Student: The target is a YbjN domain-containing protein: MSKLDPFLEHLRFLGYEVQPDEQYVRAYHPTRWNLLVREFRGGVLFTTFLGGSAYAKQHPEAYLALINALNRGATVARFYADKDNDLVMEAYWPGPYDRESFAQFMDLWDEDTREHLVQQRDAPRFFE

The starting binder is a nanobody, numbered sequentially: EVQLQESGGGLVQAGGSLRLSCAASGSISRYFEVGWYRQAPGKQREVVAVIVKGIGASYVDSVKGRFTISRDNAKNTVYLQMNSLKPEDTAVYYCNVHKFSMPRLEEWGKGTLVTVSS

The two are predicted to dock like this:
Amino acid sequence: MSKLDPFLEHLRFLGYEVQPDEQYVRAYHPTRWNLLVREFRGGVLFTTFLGGSAYAKQHPEAYLALINALNRGATVARFYADKDNDLVMEAYWPGPYDRESFAQFMDLWDEDTREHLVQQRDAPRFFE
Amino acid sequence: EVQLQESGGGLVQAGGSLRLSCAASGSISRYFEVGWYRQAPGKQREVVAVIVKGIGASYVDSVKGRFTISRDNAKNTVYLQMNSLKPEDTAVYYCNVHKFSMPRLEEWGKGTLVTVSS
């Protein structure tokens, strides 16, 4: 967890409540996506999940089209459906911590995962 | 929201076994994390075992090799098999599920007492 420490400090500064565990860190926020944070392939992997609806199961082609649109518009995030039909939203930080770059990364993450999602007209049907 | 009810606690001699069950009032298959925590008298609640979506099961060091967490999504139930029990395992055991979404959604059971006599 020492490699993660500066990232976690930055998340605390952004208002996250940070709860470390052996293999990962859970970061909770009242208005931002909660984050699963872990070391991955020498860098840091940030993951969150959004539950897929019954509509998403019933309309798999439309769901995949939504996911494709999110990926096309994304700068730092990637999107995919898992085996439970939940949306996985992930971004990978490959290098060492840098305050200014990480601040920008978090802004782009928020744009990719929240703002762009809200812009999709059919998005509410596929989640929760 | 789901409601959680633990069962299977009780008094057991050291070296014995217990199986805790946590019945959920609804589906738990979509929860990011399901797990067991415990709180001994005068101590903070601590994690015992969790199953994390995409990762698997993890355990606190003091129970590794003795305890096994599992779940049966068809029955909406989480289990904790506790073997080779020690007096230091005495605590109230709580079931927890966590839906990793915005905002945070978390549900706790009411707890079940496990007492391990020497």

Tutor: All structures and binding outcomes here are computed, not measured.

Student: The first step changes the binder's histidine 98 to asparagine, in CDR3, with no reliable starting pose to show contacts. Is the prediction stronger binding, weaker, or no change?

Tutor: Stronger, so it is kept. The binder now settles into place, though Asn98 only grazes target Tyr28, which hardly explains why.

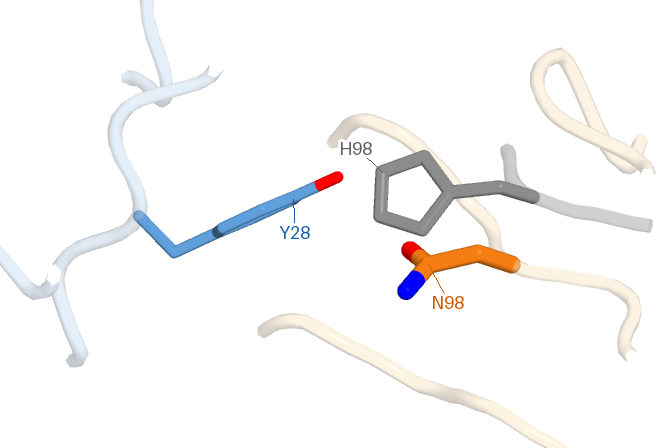
Histidine 98 to asparagine near Tyr28, with the old side chain gray, the new orange and target residues blue. In every panel, a dashed line is a polar contact in that particular model; the text counts only contacts that most of the models share.

Student: Next come tyrosine 59 to histidine in CDR2, with serine 101 to arginine and arginine 104 to tyrosine in CDR3. On the target, the originals respectively brush Glu22, hydrogen-bond to Asn34, and contact Glu17 and Tyr28. Does the hold weaken?

Tutor: Yes, greatly, in the prediction. No reliable pose remains to reveal a culprit, and all are dropped.

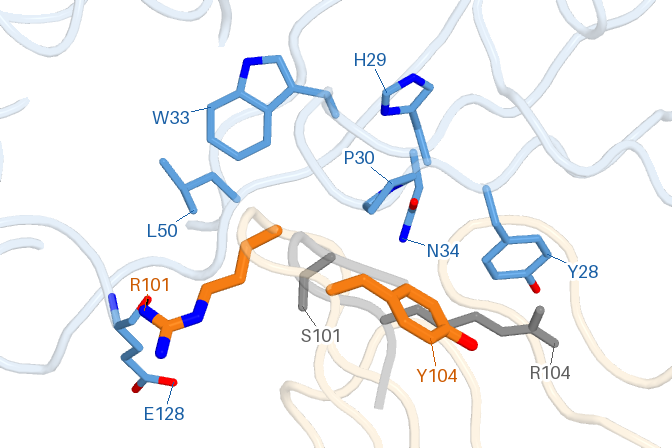
Serine 101 to arginine and arginine 104 to tyrosine, near target Tyr28 and Asn34.

Student: Does changing only arginine 104 to methionine, at the salt bridge to target Glu17, gain affinity?

Tutor: No, predicted affinity is about the same, so arginine stays. Methionine merely skims target Asn34, suggesting the bridge is dispensable.

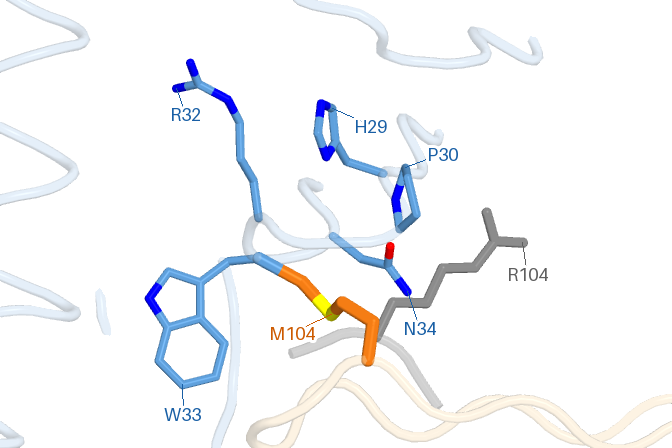
Arginine 104 to methionine near target Asn34, with the old binder overlaid on the new pose.

Student: Tell me what glycine 56 to serine, in CDR2, and serine 101 to alanine do. The former has no steady contact; the latter's backbone bonds to target Asn34.

Tutor: They raise predicted affinity and carry forward. Ala101 keeps that bond, Ser56 brushes target Tyr24, and binder Val50 and Val52 engage target Tyr24 and Arg26. CDR2 may sit better, but neither replacement is isolated.

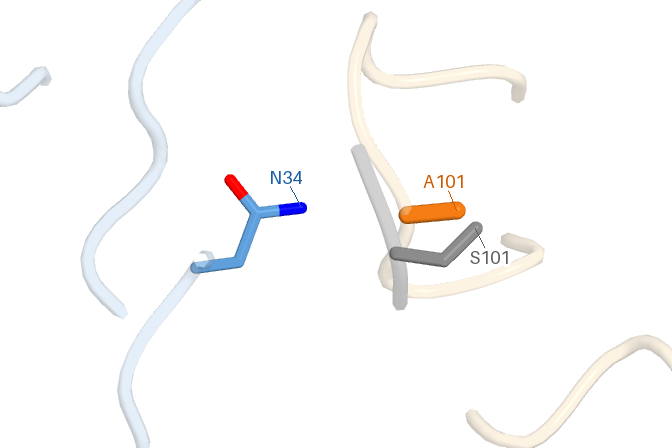
Serine 101 to alanine beside target Asn34.

Student: Is binding better with phenylalanine 32 to leucine, in CDR1, and arginine 104 to glutamine? The ring rests against target Phe49, Leu50, Gly51 and Asp86; the arginine still pairs with target Glu17.

Tutor: No, it is predicted to be similar, and neither stays. Leucine retains target Phe49 and Leu50, while glutamine bonds to target Pro30's backbone, perhaps offsetting the losses.

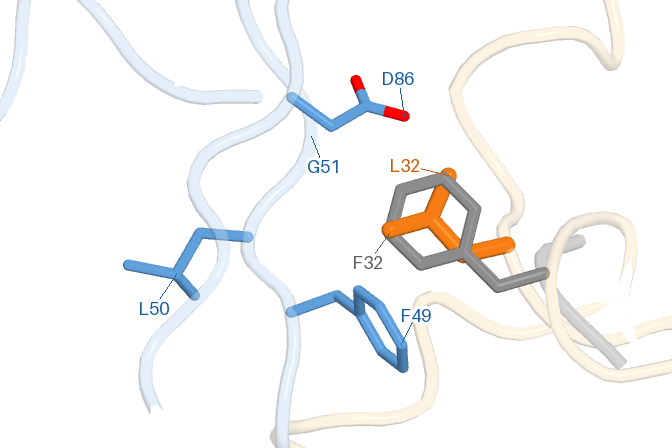
Phenylalanine 32 to leucine near target Phe49, Leu50, Gly51 and Asp86.

Student: Say whether arginine 30 to lysine, where CDR1 leans on target Glu128, raises binding.

Tutor: It is predicted to, giving the best design so far. Lysine keeps that contact and adds target Gly51, the Gly52 backbone and a salt bridge to Asp86. The charge is unchanged, so its compact tip probably fits better.

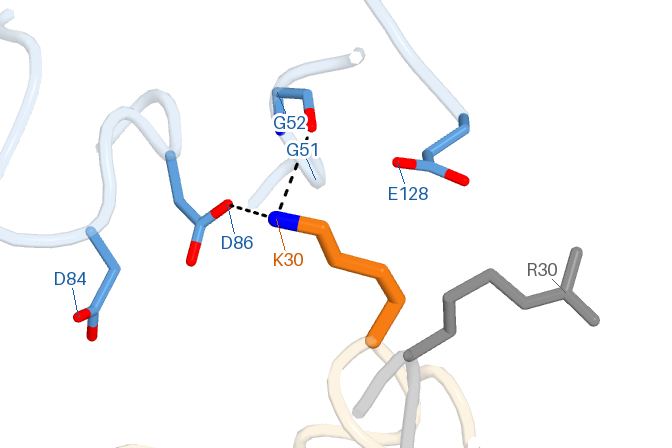
Arginine 30 to lysine among target Gly51, Gly52, Asp86 and Glu128.

Student: CDR3's Phe100 lies against target Tyr28, Asn34, Leu35, Leu36 and Phe49. Classify phenylalanine 100 to isoleucine: stronger, weaker or unchanged?

Tutor: Much weaker by prediction, so it is discarded. Isoleucine loses target Tyr28 and Leu35; a branched chain apparently cannot cover this surface as a ring does.

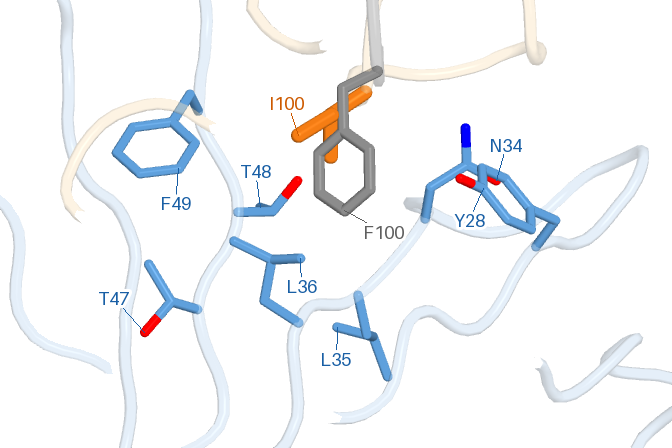
Phenylalanine 100 to isoleucine near target Tyr28, Leu35 and Phe49.

Student: Take phenylalanine 32 to alanine, phenylalanine 100 to tyrosine and proline 103 to valine. Both rings touch target Phe49, and the CDR3 proline grazes target Pro30. Is the hold reduced?

Tutor: Yes, the modelled hold falls sharply, and none is kept. Ala32 reaches only target Phe49, and Tyr100 lacks the backbone bond to target Asn34. Lost bulk at 32 is one plausible cause.

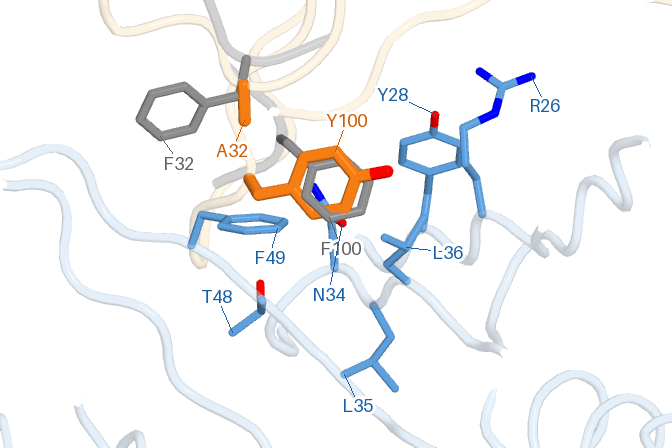
Phenylalanine 100 to tyrosine and phenylalanine 32 to alanine, near target Asn34 and Phe49.

Student: In CDR2, Lys53 pairs with target Asp82, Asp84 and Asp86, while Ser58 bonds to the target backbone at Glu22 and Gln23. Do lysine 53 to leucine and serine 58 to proline gain affinity?

Tutor: No, predicted affinity plunges, so both are rejected. No dependable pose survives. Removing the charge facing an acidic cluster could be responsible, as could trading a hydroxyl for rigid proline.

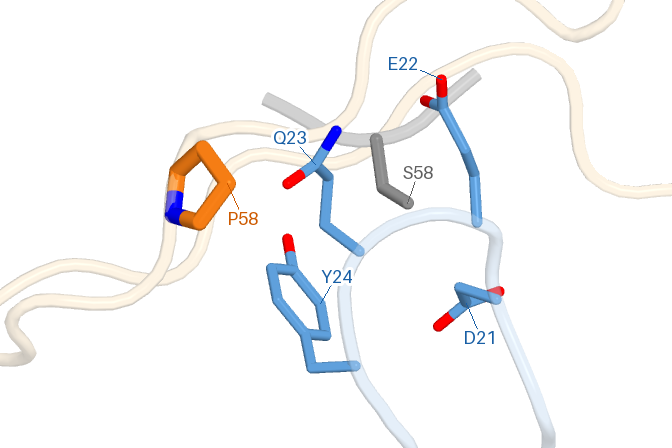
Serine 58 to proline, overlaid on the earlier pose, near target Glu22 and Gln23.

Student: Tell me the effect of isoleucine 55 to tyrosine, phenylalanine 100 to tyrosine and methionine 102 to valine. The CDR2 isoleucine touches target Tyr24 and Leu36, the ring sits as before, and the CDR3 methionine meets target Thr31, Arg32, Trp33 and Arg114.

Tutor: Predicted affinity stays about level, and none is adopted. Tyr55 adds a hydrogen bond to target Arg38 while Val102 loses most contact, so the effects may cancel.

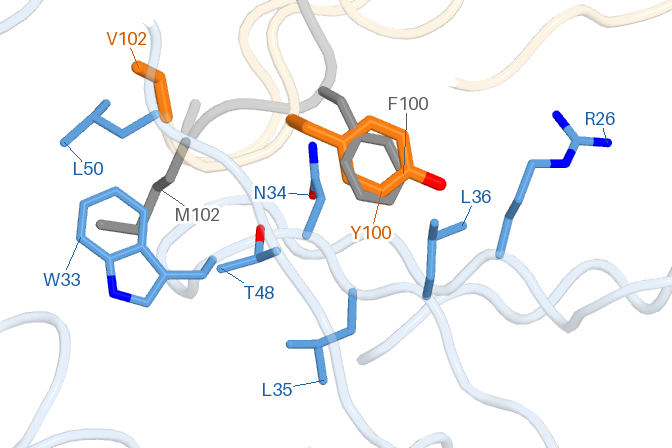
Phenylalanine 100 to tyrosine and methionine 102 to valine, near target Trp33 and Asn34.

Student: Is binding better with isoleucine 55 to phenylalanine, serine 58 to arginine and arginine 104 to glycine? The first two touch target Tyr24, the last target Glu17 and Tyr28.

Tutor: No, computed binding is much the same, so they are left out. Phe55 reaches target Arg38 and Arg58 pairs with target Asp21, while Gly104 has no steady partner. Again, Arg104 looks expendable.

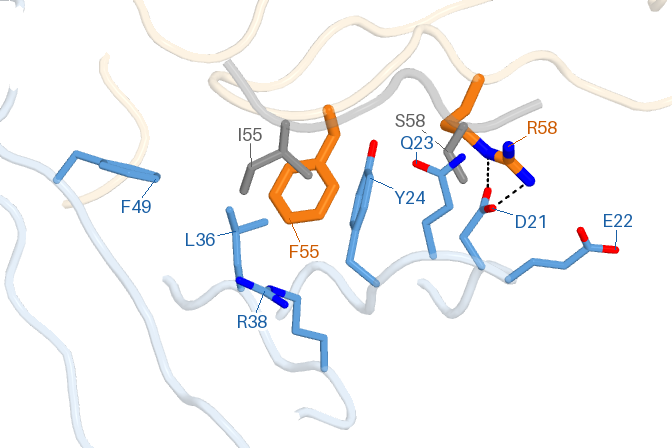
Serine 58 to arginine and isoleucine 55 to phenylalanine, near target Asp21, Tyr24 and Arg38.

Student: Say whether phenylalanine 32 to tyrosine, serine 56 to histidine and tyrosine 59 to asparagine raise binding. On the target, the originals respectively cover the Phe49 patch, brush Gln23 and Tyr24, and make a backbone bond to Glu22.

Tutor: They don't; predicted binding falls, and they are dropped. Tyr32 adds hydrogen bonds to target Gly51 and Asp86, but CDR2 loses its bonds to target Glu22 and Tyr24, which may matter more.

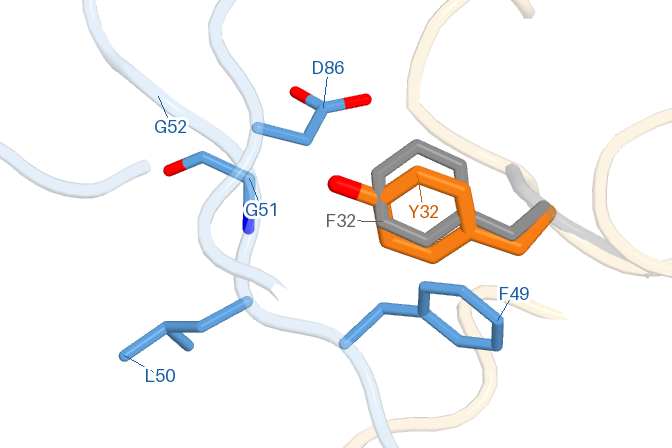
Phenylalanine 32 to tyrosine near target Phe49, Gly51 and Asp86.

Student: Now consider isoleucine 55 to tyrosine, alanine 57 to proline and methionine 102 to valine. The alanine skims target Glu22 and Gln23; the others still touch target Tyr24 and Trp33 respectively. Stronger, weaker or unchanged?

Tutor: Stronger in the prediction, making this the best design so far. Tyr55 bonds to target Arg38, Val102 touches target Trp33, and binder Ser56 and Ser58 bond to target Gln23 and Asp21. Proline may brace CDR2, though the similar earlier step also changed position 100, so credit is uncertain.

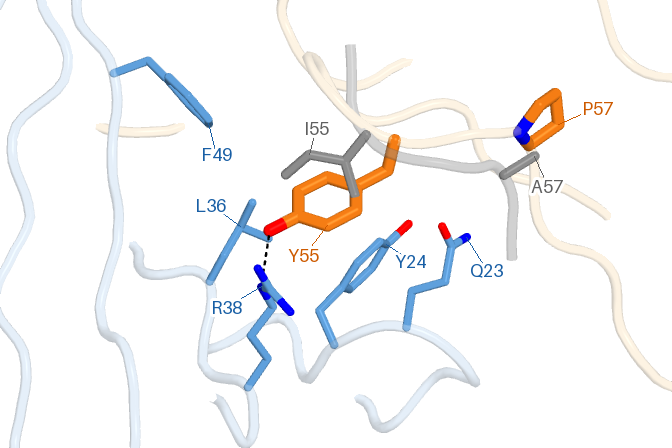
Isoleucine 55 to tyrosine and alanine 57 to proline, near target Gln23, Tyr24 and Arg38.

Student: Do phenylalanine 100 to tyrosine, proline 103 to tyrosine and leucine 105 to glycine loosen CDR3's hold? The phenylalanine covers target Tyr28 and Asn34 through Leu36, the proline now lines target His29 through Arg32, and the leucine has no stable contact.

Tutor: No, the predicted hold becomes firmer, and all carry forward. Tyr100 pairs backbones with target Asn34, as binder Ala101 does with target Phe49. Tyr103 meets target Trp33 and hydrogen-bonds to target Arg114, while binder Asn98 engages target Tyr28 and Asn34. The whole loop seems better seated.

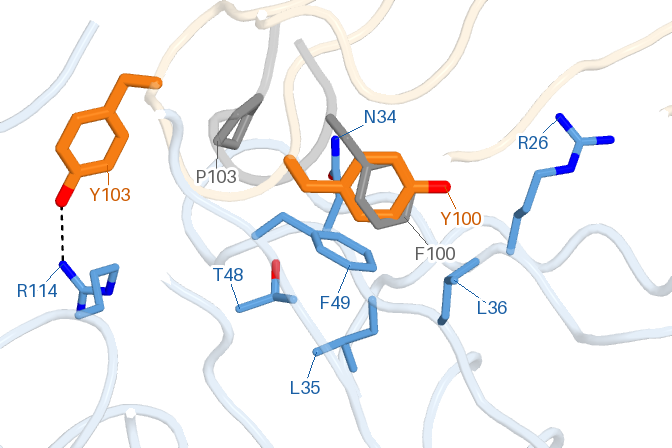
Phenylalanine 100 to tyrosine and proline 103 to tyrosine, near target Asn34, Phe49 and Arg114.

Student: Is affinity gained with tyrosine 55 to aspartate, serine 56 to lysine and tyrosine 103 to arginine? They currently hydrogen-bond to target Arg38, Gln23 and Arg114 respectively.

Tutor: No, predicted affinity is far lower, so none stays. Asp55 forms a salt bridge with target Arg38 but loses the ring's packing, Lys56 loses the hydrogen bonds, and Arg103 leaves target Trp33 and Arg114. The new charge pair apparently cannot compensate.

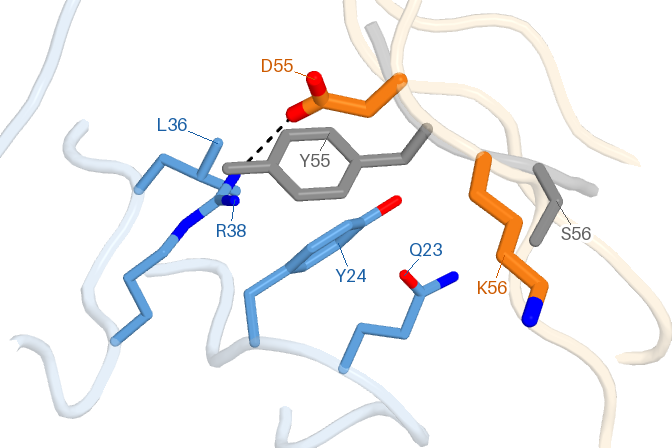
Tyrosine 55 to aspartate and serine 56 to lysine, near target Gln23 and Arg38.

Student: Tell me what tyrosine 100 to phenylalanine does alone, where the ring lies against target Asn34, Leu35, Leu36 and Phe49.

Tutor: It lowers predicted affinity, so tyrosine remains. Phenylalanine trades target Phe49 for Tyr28 and Thr48, and binder Asn98 and Ala101 lose their recent gains. The hydroxyl may help position the ring in this version of the loop.

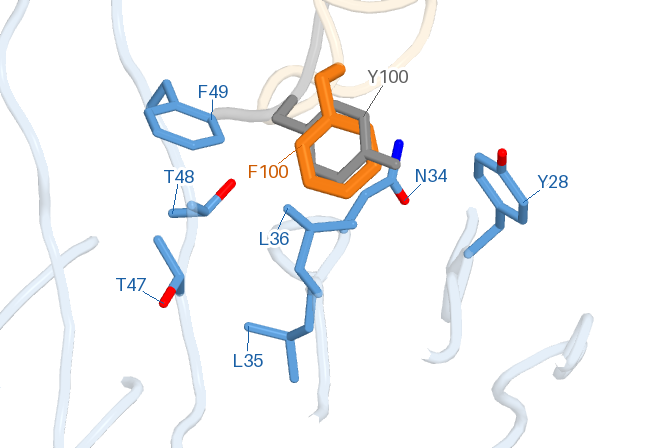
Tyrosine 100 to phenylalanine near target Tyr28, Thr48 and Phe49.

Student: Say whether serine 58 to lysine, at the hydrogen bond to target Asp21, raises binding.

Tutor: It doesn't; computed binding drops, and serine stays. Lysine makes a salt bridge there, but binder Tyr55 and Ser56 lose their grip on target Gln23, probably the greater cost.

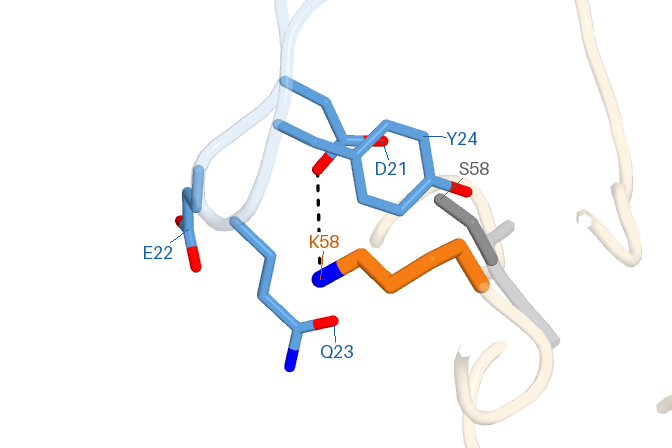
Serine 58 to lysine near target Asp21, Gln23 and Tyr24.

Student: Which design is best overall?

Tutor: This one, with a confidently modelled interface and far better predicted binding than the start: EVQLQESGGGLVQAGGSLRLSCAASGSISKYFEVGWYRQAPGKQREVVAVIVKGYSPSYVDSVKGRFTISRDNAKNTVYLQMNSLKPEDTAVYYCNVNKYAVYRGEEWGKGTLVTVSS

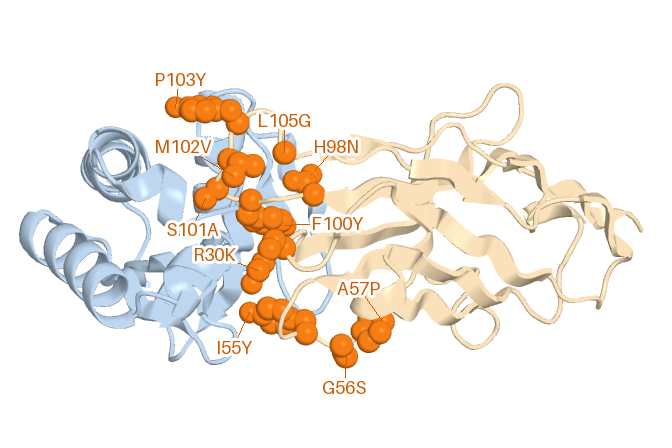
The final complex, with the target pale blue, the binder pale orange and changed side chains as orange spheres.

Student: What does this target want from a binder?

Tutor: The predictions favor aromatic packing edged with hydrogen bonds: binder Tyr100 along target Asn34 through Leu36, Phe32 on target Phe49, Tyr55 by target Tyr24 and Arg38, and Tyr103 by target Trp33 and Arg114. They favor lysines at binder positions 30 and 53, facing the acidic patch around target Asp86, and small polar side chains at 56, 58 and 98. Single replacements support the choices at 30, 58, 98 and 100; the rest are inferred from grouped steps and contacts.

Binder position 104 appears tolerant. The predictions disfavor losing the ring at 100, and steps that include alanine at 32, proline at 58 or removal of Lys53's charge. They also argue against buying a salt bridge at the cost of neighboring packing and hydrogen bonds.